# Nanobody variants against ArsR

The target is the bacterial regulatory protein ArsR.

Target sequence: MLEALLGTKNRELTLQYLLVFNEGYAREIAKYFDVSLPSIQNQLQHFEANGLALSKMSGRTKVYFLNPRYAFLEELTALLVKARSYYKPELKEKFEMQRKRPRRVGKPL

Starting nanobody, numbered sequentially along the chain: QLQLVESGGGLVQAGGSMRLSCAASRNIKDFNMGWHRQAPGKQRELVAKIFRYVTLYADSVKGRFTISRDNTKNTVYLQMNSLKVEDTAVYYCAAFDGISGERYWGQGTQVTVSS

A model of the two together, with the target as the first chain:
């Protein structure tokens, strides 16, 4: 939906994941959308480098979350919420149903 | 540390309304606040989230439930209208601290909707 603004669909999906689930690490996000791990790592590193995301270590795993002090976060989240309303039902369901959040996948770290 | 205490649950007839409250032990301005629920035999699921003025809702409650916050009272609310038997669950307040990455849960409050 926002590829014209964000450049890639994976960037949009990564932001949606962090918005809906609060946090994530690269492998779980890549698995959740069935996309390449390097693509997701690149997006997360880009977000952190530019202050849109923060990270913490959980064991050996770097866990990312949206920076609440990013100046445009409120506007970005409103845009992401709007964009999600236009998703096809299959994709939209991934952001509405929490029962299958891959908790472990993020081996506690 | 953040403590969350839910209140306002109880028994209500289908079609009725109820308001849940979640009192936080300190300022929640920079937290992603939310309500989750867990019905018997089911996994906990997201119901609604709020960050500042942006809200998100599960499809199953959209148009019936409203999440809101009062930062002067460090409190988050869930107004539940047009309640259905399937809304019966333990409702949990959740907070995600976007600075530290820490997550906090309340003890839960039972909501029972009878037909």
């Amino acid at each position: 939906m926002l590829e014209a603004l964000l450049g890639t669909k994976n960037r949009e999906l990564t932001l949606q994941y962090l918005l809906v689930f609060n946090e994530g690490y690269a492998r779980e996000i890549a698995k959740y959308f069935d996309v390449s791990l390097p693509s997701i790592q690149n997006q997360l590193q880009h977000f952190e480098a530019n202050g849109l995301a923060l990270s913490k270590m959980s064991g050996r795993t770097k866990v990312y979350f949206l920076n609440p002090r990013y100046a445009f976060l409120e506007e970005l989240t409103a845009l992401l919420v709007k964009a999600r309303s236009y998703y096809k039902p299959e994709l939209k369901e991934k952001f509405e149903m929490q029962r299958k959040r891959p908790r472990r996948v993020g081996k506690p770290l | 540390q953040l403590q969350l205490v839910e209140s306002g649950g109880g028994l209500v007839q289908a079609g009725g309304s109820m308001r849940l409250s979640c009192a936080a032990s300190r300022n929640i301005k920079d937290f992603n606040m939310g309500w989750h629920r867990q019905a018997p035999g089911k996994q906990r699921e997201l119901v609604a989230k709020i960050f500042r003025y942006v809200t998100l809702y599960a499809d199953s409650v959209k148009g019936r439930f409203t999440i809101s916050r009062d930062n002067t009272k460090n409190t988050v609310y869930l107004q539940m209208n047009s309640l259905k038997v399937e809304d019966t669950a333990v409702y949990y307040c959740a907070a995600f601290d976007g600075i530290s990455g820490e997550r906090y849960w309340g003890q839960g409050t039972q909501v029972t909707v009878s037909s």

All structures and binding outcomes here are computer predictions based on a modelled interface, not measurements.

1. Gly101Pro changes a nanobody CDR3 residue whose backbone hydrogen-bonds to target Lys56. The mutation is predicted to diminish binding, so the starting design remains the baseline. The mutant has no reliable binding mode. Proline lacks an amide hydrogen and restricts the backbone, either of which could disturb this loop.

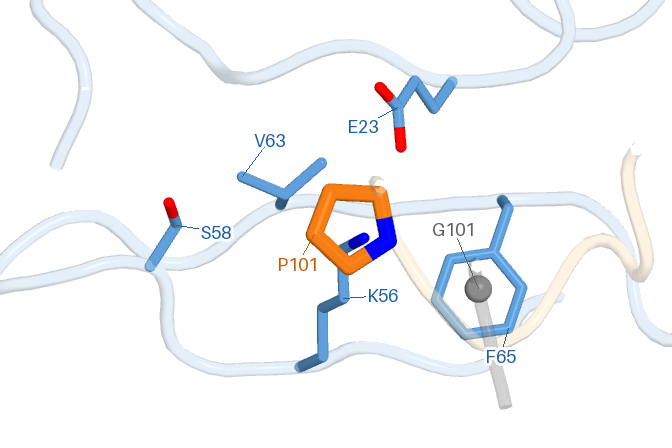
Gly101Pro laid onto the baseline pose near target Glu23, Lys56 and Phe65, with the old residue in gray, the new one in orange and target residues in blue. These views use one predicted model apiece and draw its polar contacts as dashes; the text follows the consensus of the predictions, so the two can differ.

2. This mutant combines Thr55Val, Phe96Val and Gly101Trp. In the nanobody, CDR2 Thr55 has no steady contact, CDR3 Phe96 rests against target Asn22, Glu23 and Phe65, and Gly101 bonds to target Lys56. Predicted binding is reduced, and the baseline stands. The complex is too uncertain to assign new contacts. Losing the aromatic ring at position 96 is a plausible cost, but the three effects cannot be separated.

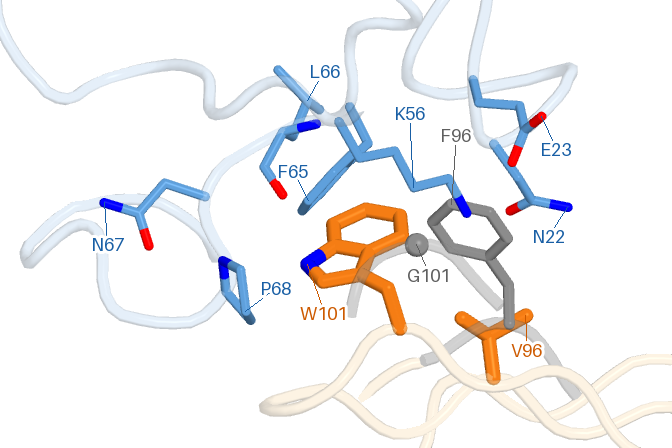
Gly101Trp and Phe96Val, with target residues including Asn22, Glu23, Lys56 and Phe65.

3. Ala58Tyr enlarges a CDR2 residue that has no consistent contact with the target. The modelled interaction gets stronger, and this mutant becomes the baseline. The tyrosine lies against target Glu96 and Gln98 and hydrogen-bonds to Gln98. A long side chain with a polar tip probably suits this polar stretch, which alanine is too short to reach.

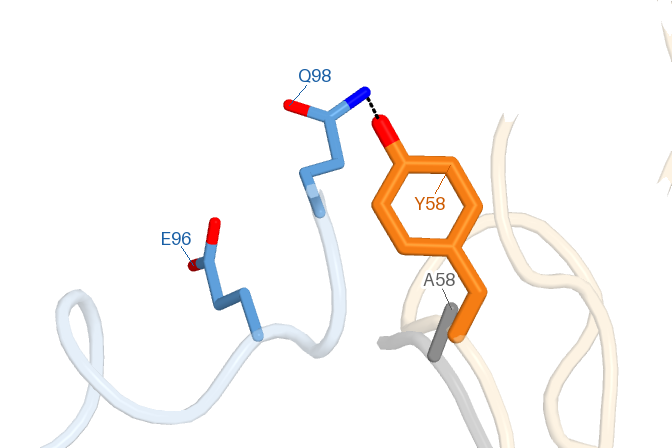
Ala58Tyr with target Glu96 and Gln98.

4. Arg52Tyr replaces a CDR2 arginine that hydrogen-bonds to the backbone of target Pro68 and leans on target Glu74. It is predicted to be strongly deleterious and is dropped. The nanobody cannot be placed with confidence. In these surroundings, a rigid ring may be harder to accommodate than a flexible arginine, whose charge also complements the glutamate.

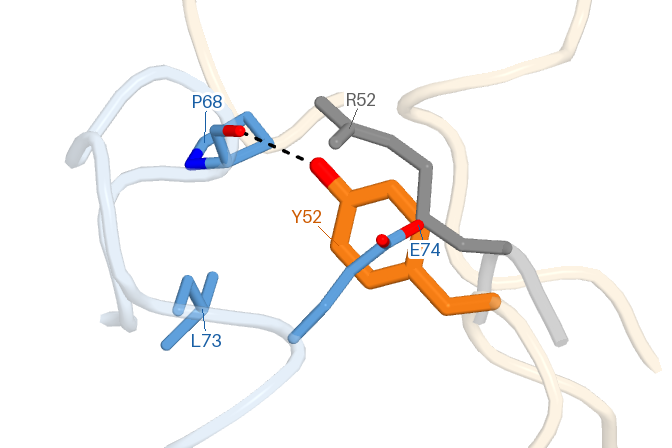
Arg52Tyr with target Pro68, Leu73 and Glu74.

5. Val54Tyr, Ile99Trp and Arg103Trp are made together. CDR2 Val54 contacts target Thr77 and Ala78, CDR3 Ile99 contacts target Pro68 and Arg69, and CDR3 Arg103 forms a salt bridge with target Glu23. The modelled interaction gets weaker, so none is kept. The nanobody docks differently: its Tyr54 meets target Lys56 and Phe65, its Trp99 lies on target Phe95, Glu96 and Arg99 with a backbone hydrogen bond to Arg84, and its Trp103 has no steady partner. Added bulk and the lost salt bridge may together disfavor the original arrangement.

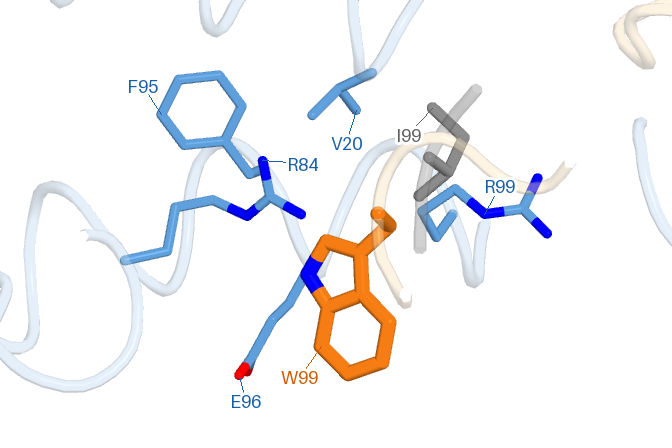
Ile99Trp, with the baseline nanobody laid onto the mutant's pose, near target Arg84, Phe95, Glu96 and Arg99.

6. Ile99Glu puts a negative charge where the nanobody's isoleucine sits against target Pro68 and Arg69. Predicted binding is greatly reduced, and isoleucine stays. No dependable pose emerges. Although glutamate could in principle pair with the arginine, the site seems to prefer nonpolar contact with the proline ring and the arginine's carbon chain.

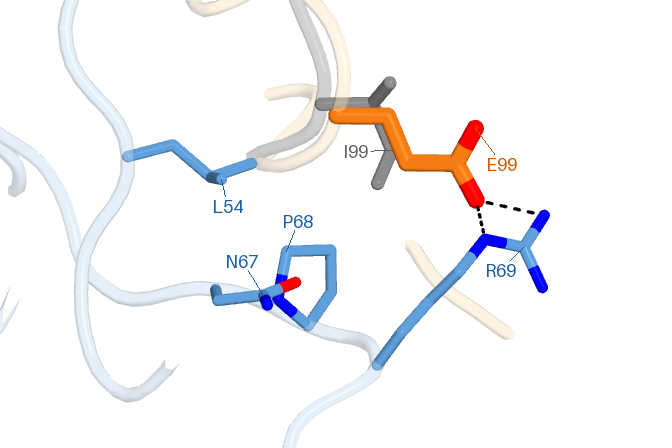
Ile99Glu with target Leu54, Asn67, Pro68 and Arg69.

7. Gly101Gln adds a polar side chain to the CDR3 residue whose backbone bonds to target Lys56. It is predicted to diminish binding sharply and is not retained. The bound geometry is uncertain. Glutamine keeps the amide hydrogen that proline lacks, so the two results suggest a need for glycine's small size or backbone freedom.

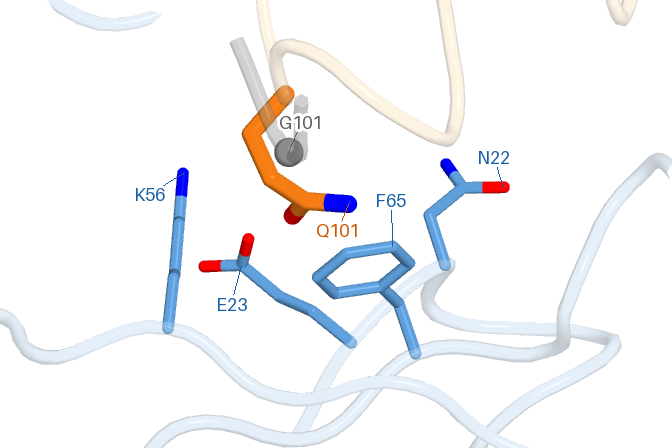
Gly101Gln with target Asn22, Glu23, Lys56 and Phe65.

8. Tyr53Phe removes the hydroxyl from a CDR2 residue that only grazes target Glu74 in this baseline. The modelled interaction gets much weaker, and the baseline holds. The mutant has no well-defined placement, and the light original contact does not explain so large an effect.

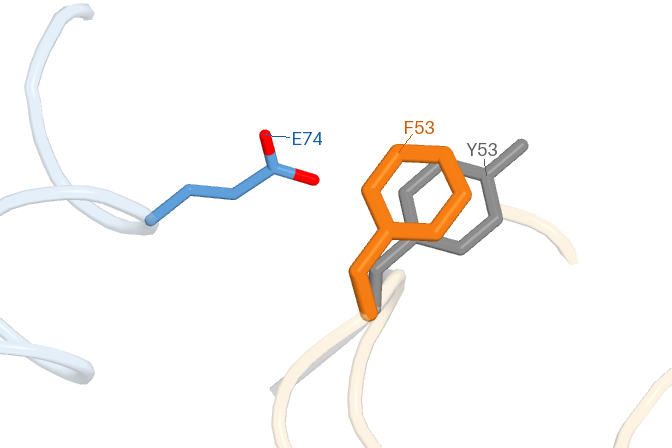
Tyr53Phe with target Glu74.

9. Gly98Leu adds a branched side chain where CDR3 skims target Leu54 and the stretch from Phe65 to Pro68. The mutation is predicted to be highly deleterious and is discarded. No trustworthy complex is obtained. Glycine probably lets the loop lie close to the target, leaving little room for leucine.

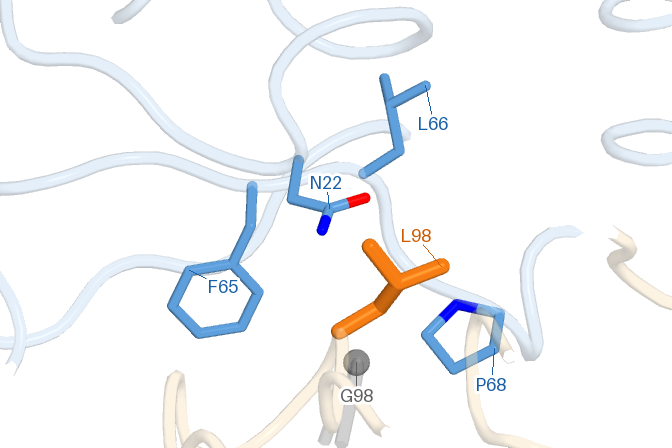
Gly98Leu laid onto the baseline pose, with target Asn22, Phe65, Leu66 and Pro68.

10. Ile99Leu moves the branch point of the CDR3 side chain that contacts target Pro68 and Arg69. Predicted binding is improved, and Leu99 joins Tyr58 in the baseline. Leucine touches the same target residues, so the contacts alone do not explain the gain. It stays nonpolar, and its shape may fit the surface better.

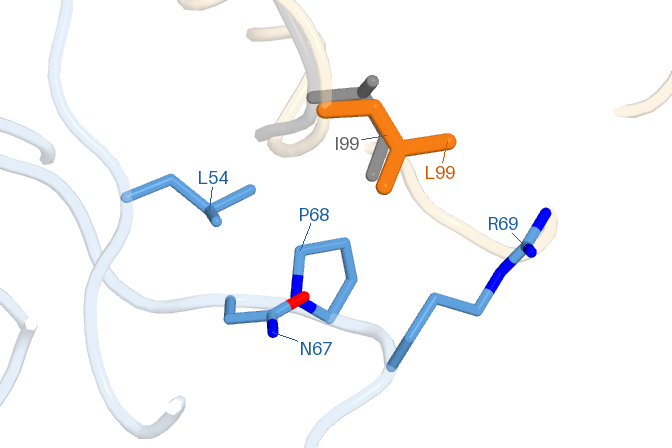
Ile99Leu with target Leu54, Asn67, Pro68 and Arg69.

11. Arg52Tyr is now made in the Leu99 baseline, where the arginine still bonds to the backbone of target Pro68 and touches Glu74. Predicted binding is greatly reduced, and the mutant is set aside. The tyrosine makes those same contacts and gains none. Loss of positive charge beside the glutamate, with no extra packing in return, may account for the result.

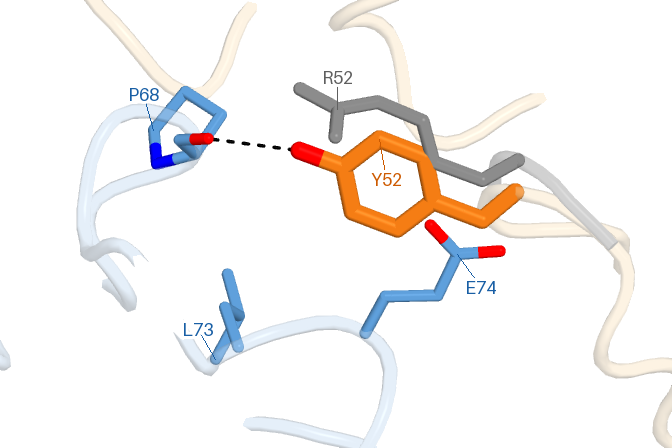
Arg52Tyr with target Pro68, Leu73 and Glu74.

12. This mutant carries Phe51Val, Tyr53Gly and Ser100Arg. CDR2 Phe51 covers target Pro68 and Leu73, CDR2 Tyr53 rests on target Glu74, and CDR3 Ser100 brushes target Lys56 and Phe65. The modelled interaction gets far weaker, and the baseline stands. New contacts cannot be read reliably. Removing two rings may leave target surface uncovered, and the arginine may be repelled by target Lys56, but neither effect is isolated here.

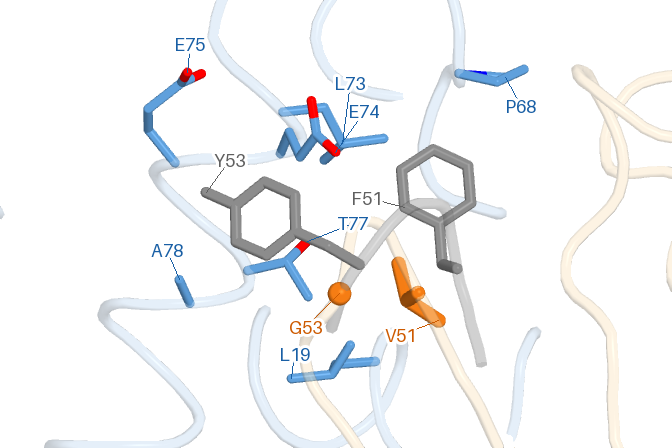
Phe51Val and Tyr53Gly laid onto the baseline pose, with target residues including Pro68, Leu73, Glu74 and Thr77.

13. Tyr53Gly alone removes the CDR2 ring lying against target Glu74. It is predicted to diminish binding substantially and is not carried forward. The pose is unresolved. With its present neighbors, Phe51 and Arg52, the nanobody's tyrosine may help hold the loop in shape, which would also fit the sensitivity to phenylalanine.

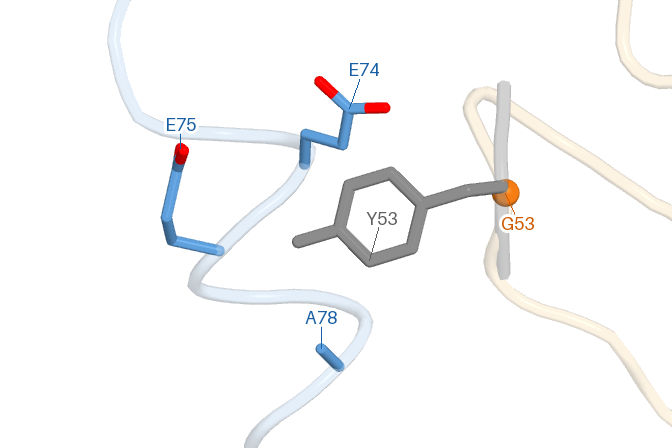
Tyr53Gly laid onto the baseline pose, with target Glu74, Glu75 and Ala78.

14. Phe51Ala, Arg52Tyr and Tyr53Gly change three consecutive CDR2 residues. The phenylalanine contacts target Pro68 and Leu73, the arginine bonds to the Pro68 backbone, and both the arginine and the tyrosine touch target Glu74. The combination is predicted to boost binding and becomes the baseline. Nanobody Tyr52 now nestles among target Leu19, Leu66, Pro68, Leu73 and Thr77, hydrogen-bonding to the Leu66 backbone and, through its own backbone, to Thr77. Nanobody Ala51 has no steady contact, and Gly53 only brushes target Glu74. Elsewhere, nanobody Asn32 gains a hydrogen bond to target Asn22, and nanobody Val54 trades target Ala78 for Val81. Arg52Tyr and Tyr53Gly are each predicted to be deleterious alone, so their effects depend on context. Smaller neighbors probably let the new ring enter the hydrophobic patch that Phe51 vacates, although Phe51Ala is not tested separately.

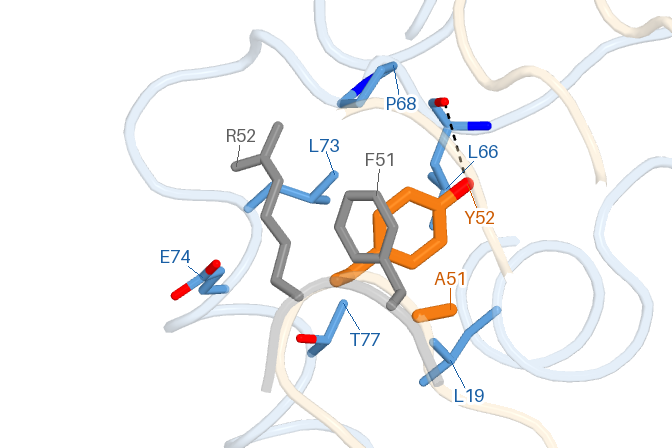
Arg52Tyr and Phe51Ala, with the preceding baseline laid onto the mutant's pose, near target Leu19, Leu66, Pro68, Leu73 and Thr77.

15. Gly98Ala adds a methyl group where CDR3 lightly touches target Leu54, Phe65, Leu66 and Pro68. Predicted binding is sharply reduced, so glycine stays. The alanine presses on target Pro68, and nanobody Asp59 gains contact with the like-charged target Glu96. CDR1 Asp30 loses its packing against target Pro68 and Arg69, along with its salt bridge to Arg69. Even a methyl may be enough to wedge the neighboring loop away.

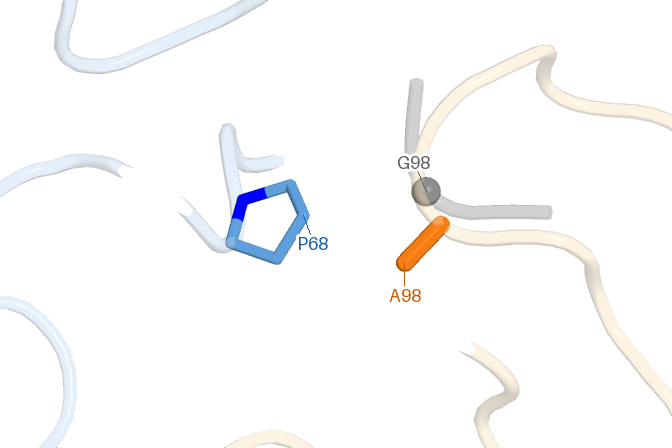
Gly98Ala with target Pro68.

16. Gly98Phe places an aromatic ring at the same lightly contacting CDR3 position. The modelled interaction gets much weaker, and the mutation is dropped. The ring meets target Pro68 and the pose shifts, bringing nanobody Val54, Leu56 and Tyr58 against target Ala78, Val81 and Glu96, respectively. Nanobody Asp30 again loses its packing and salt bridge, and the added contacts apparently do not make up for the disruption.

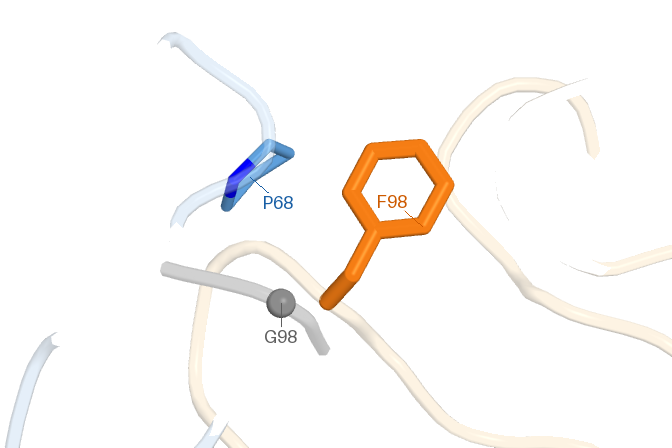
Gly98Phe with target Pro68.

17. Val54Gly, Gly98Lys and Ser100Arg are combined. Nanobody Val54 sits against target Thr77 and Val81, while its Gly98 and Ser100 skim the surface around target Pro68, Phe65 and Lys56. The mutant is predicted to be strongly deleterious and is not kept. It has no convincing docking arrangement. Lost valine packing, crowding at position 98 and positive charge near target Lys56 and Arg69 could all contribute.

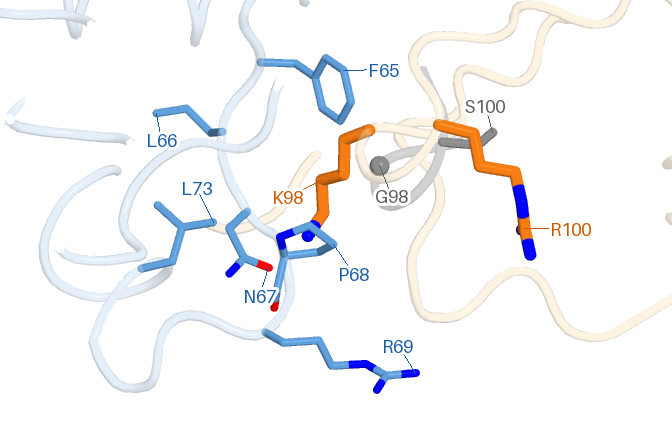
Gly98Lys and Ser100Arg laid onto the baseline pose, with target residues including Phe65, Leu66, Pro68 and Arg69.

The best design overall is mutant 14, which carries Phe51Ala, Arg52Tyr, Tyr53Gly, Ala58Tyr and Ile99Leu. Its predicted binding is greatly improved over the start, and its interface is modelled with moderate confidence.

Final nanobody: QLQLVESGGGLVQAGGSMRLSCAASRNIKDFNMGWHRQAPGKQRELVAKIAYGVTLYYDSVKGRFTISRDNTKNTVYLQMNSLKVEDTAVYYCAAFDGLSGERYWGQGTQVTVSS

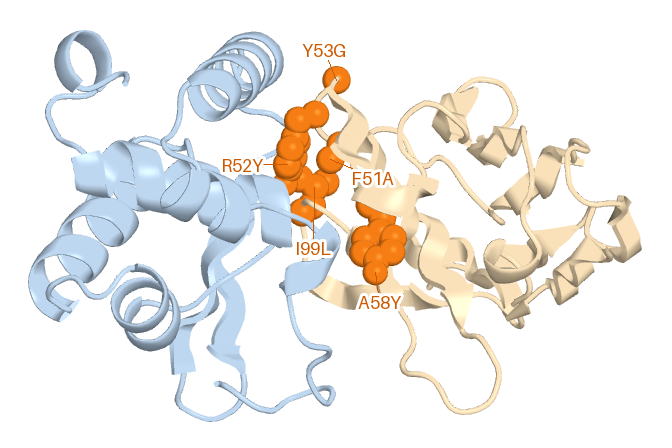
The final complex, with the target in pale blue, the nanobody in pale orange and side chains that differ from the start as orange spheres.

Against ArsR, the predictions favor a binder that packs closely around target Pro68. In CDR2, this means a tyrosine at position 52, flanked by small residues, that reaches target Leu19, Leu66 and Leu73 and hydrogen-bonds to the target backbone. In CDR3, it means an aliphatic residue at position 99, preferably leucine, against target Pro68 and Arg69. A tyrosine at binder position 58 extends the interface to target Gln98.

The favored model also has contacts whose individual contributions are untested. Binder Phe96 lays an aromatic ring on target Asn22, Glu23 and Phe65, while binder Val54, Leu56 and Leu46 together supply aliphatic packing against target Thr77, Val81, Val20 and Met97. Binder Asp30 and Arg103 form salt bridges with target Arg69 and Glu23, respectively. Binder Asn32 and Lys49 hydrogen-bond to target Asn22, and the lysine also bonds to the backbone of target Leu19 and Val20.

The predictions disfavor replacing binder Gly98 or Gly101, putting a negative charge at position 99, or adding bulk that costs the Asp30 salt bridge. They also disfavor the single changes tried at binder positions 52 and 53, so Ala51, Tyr52 and Gly53 are best treated as a unit.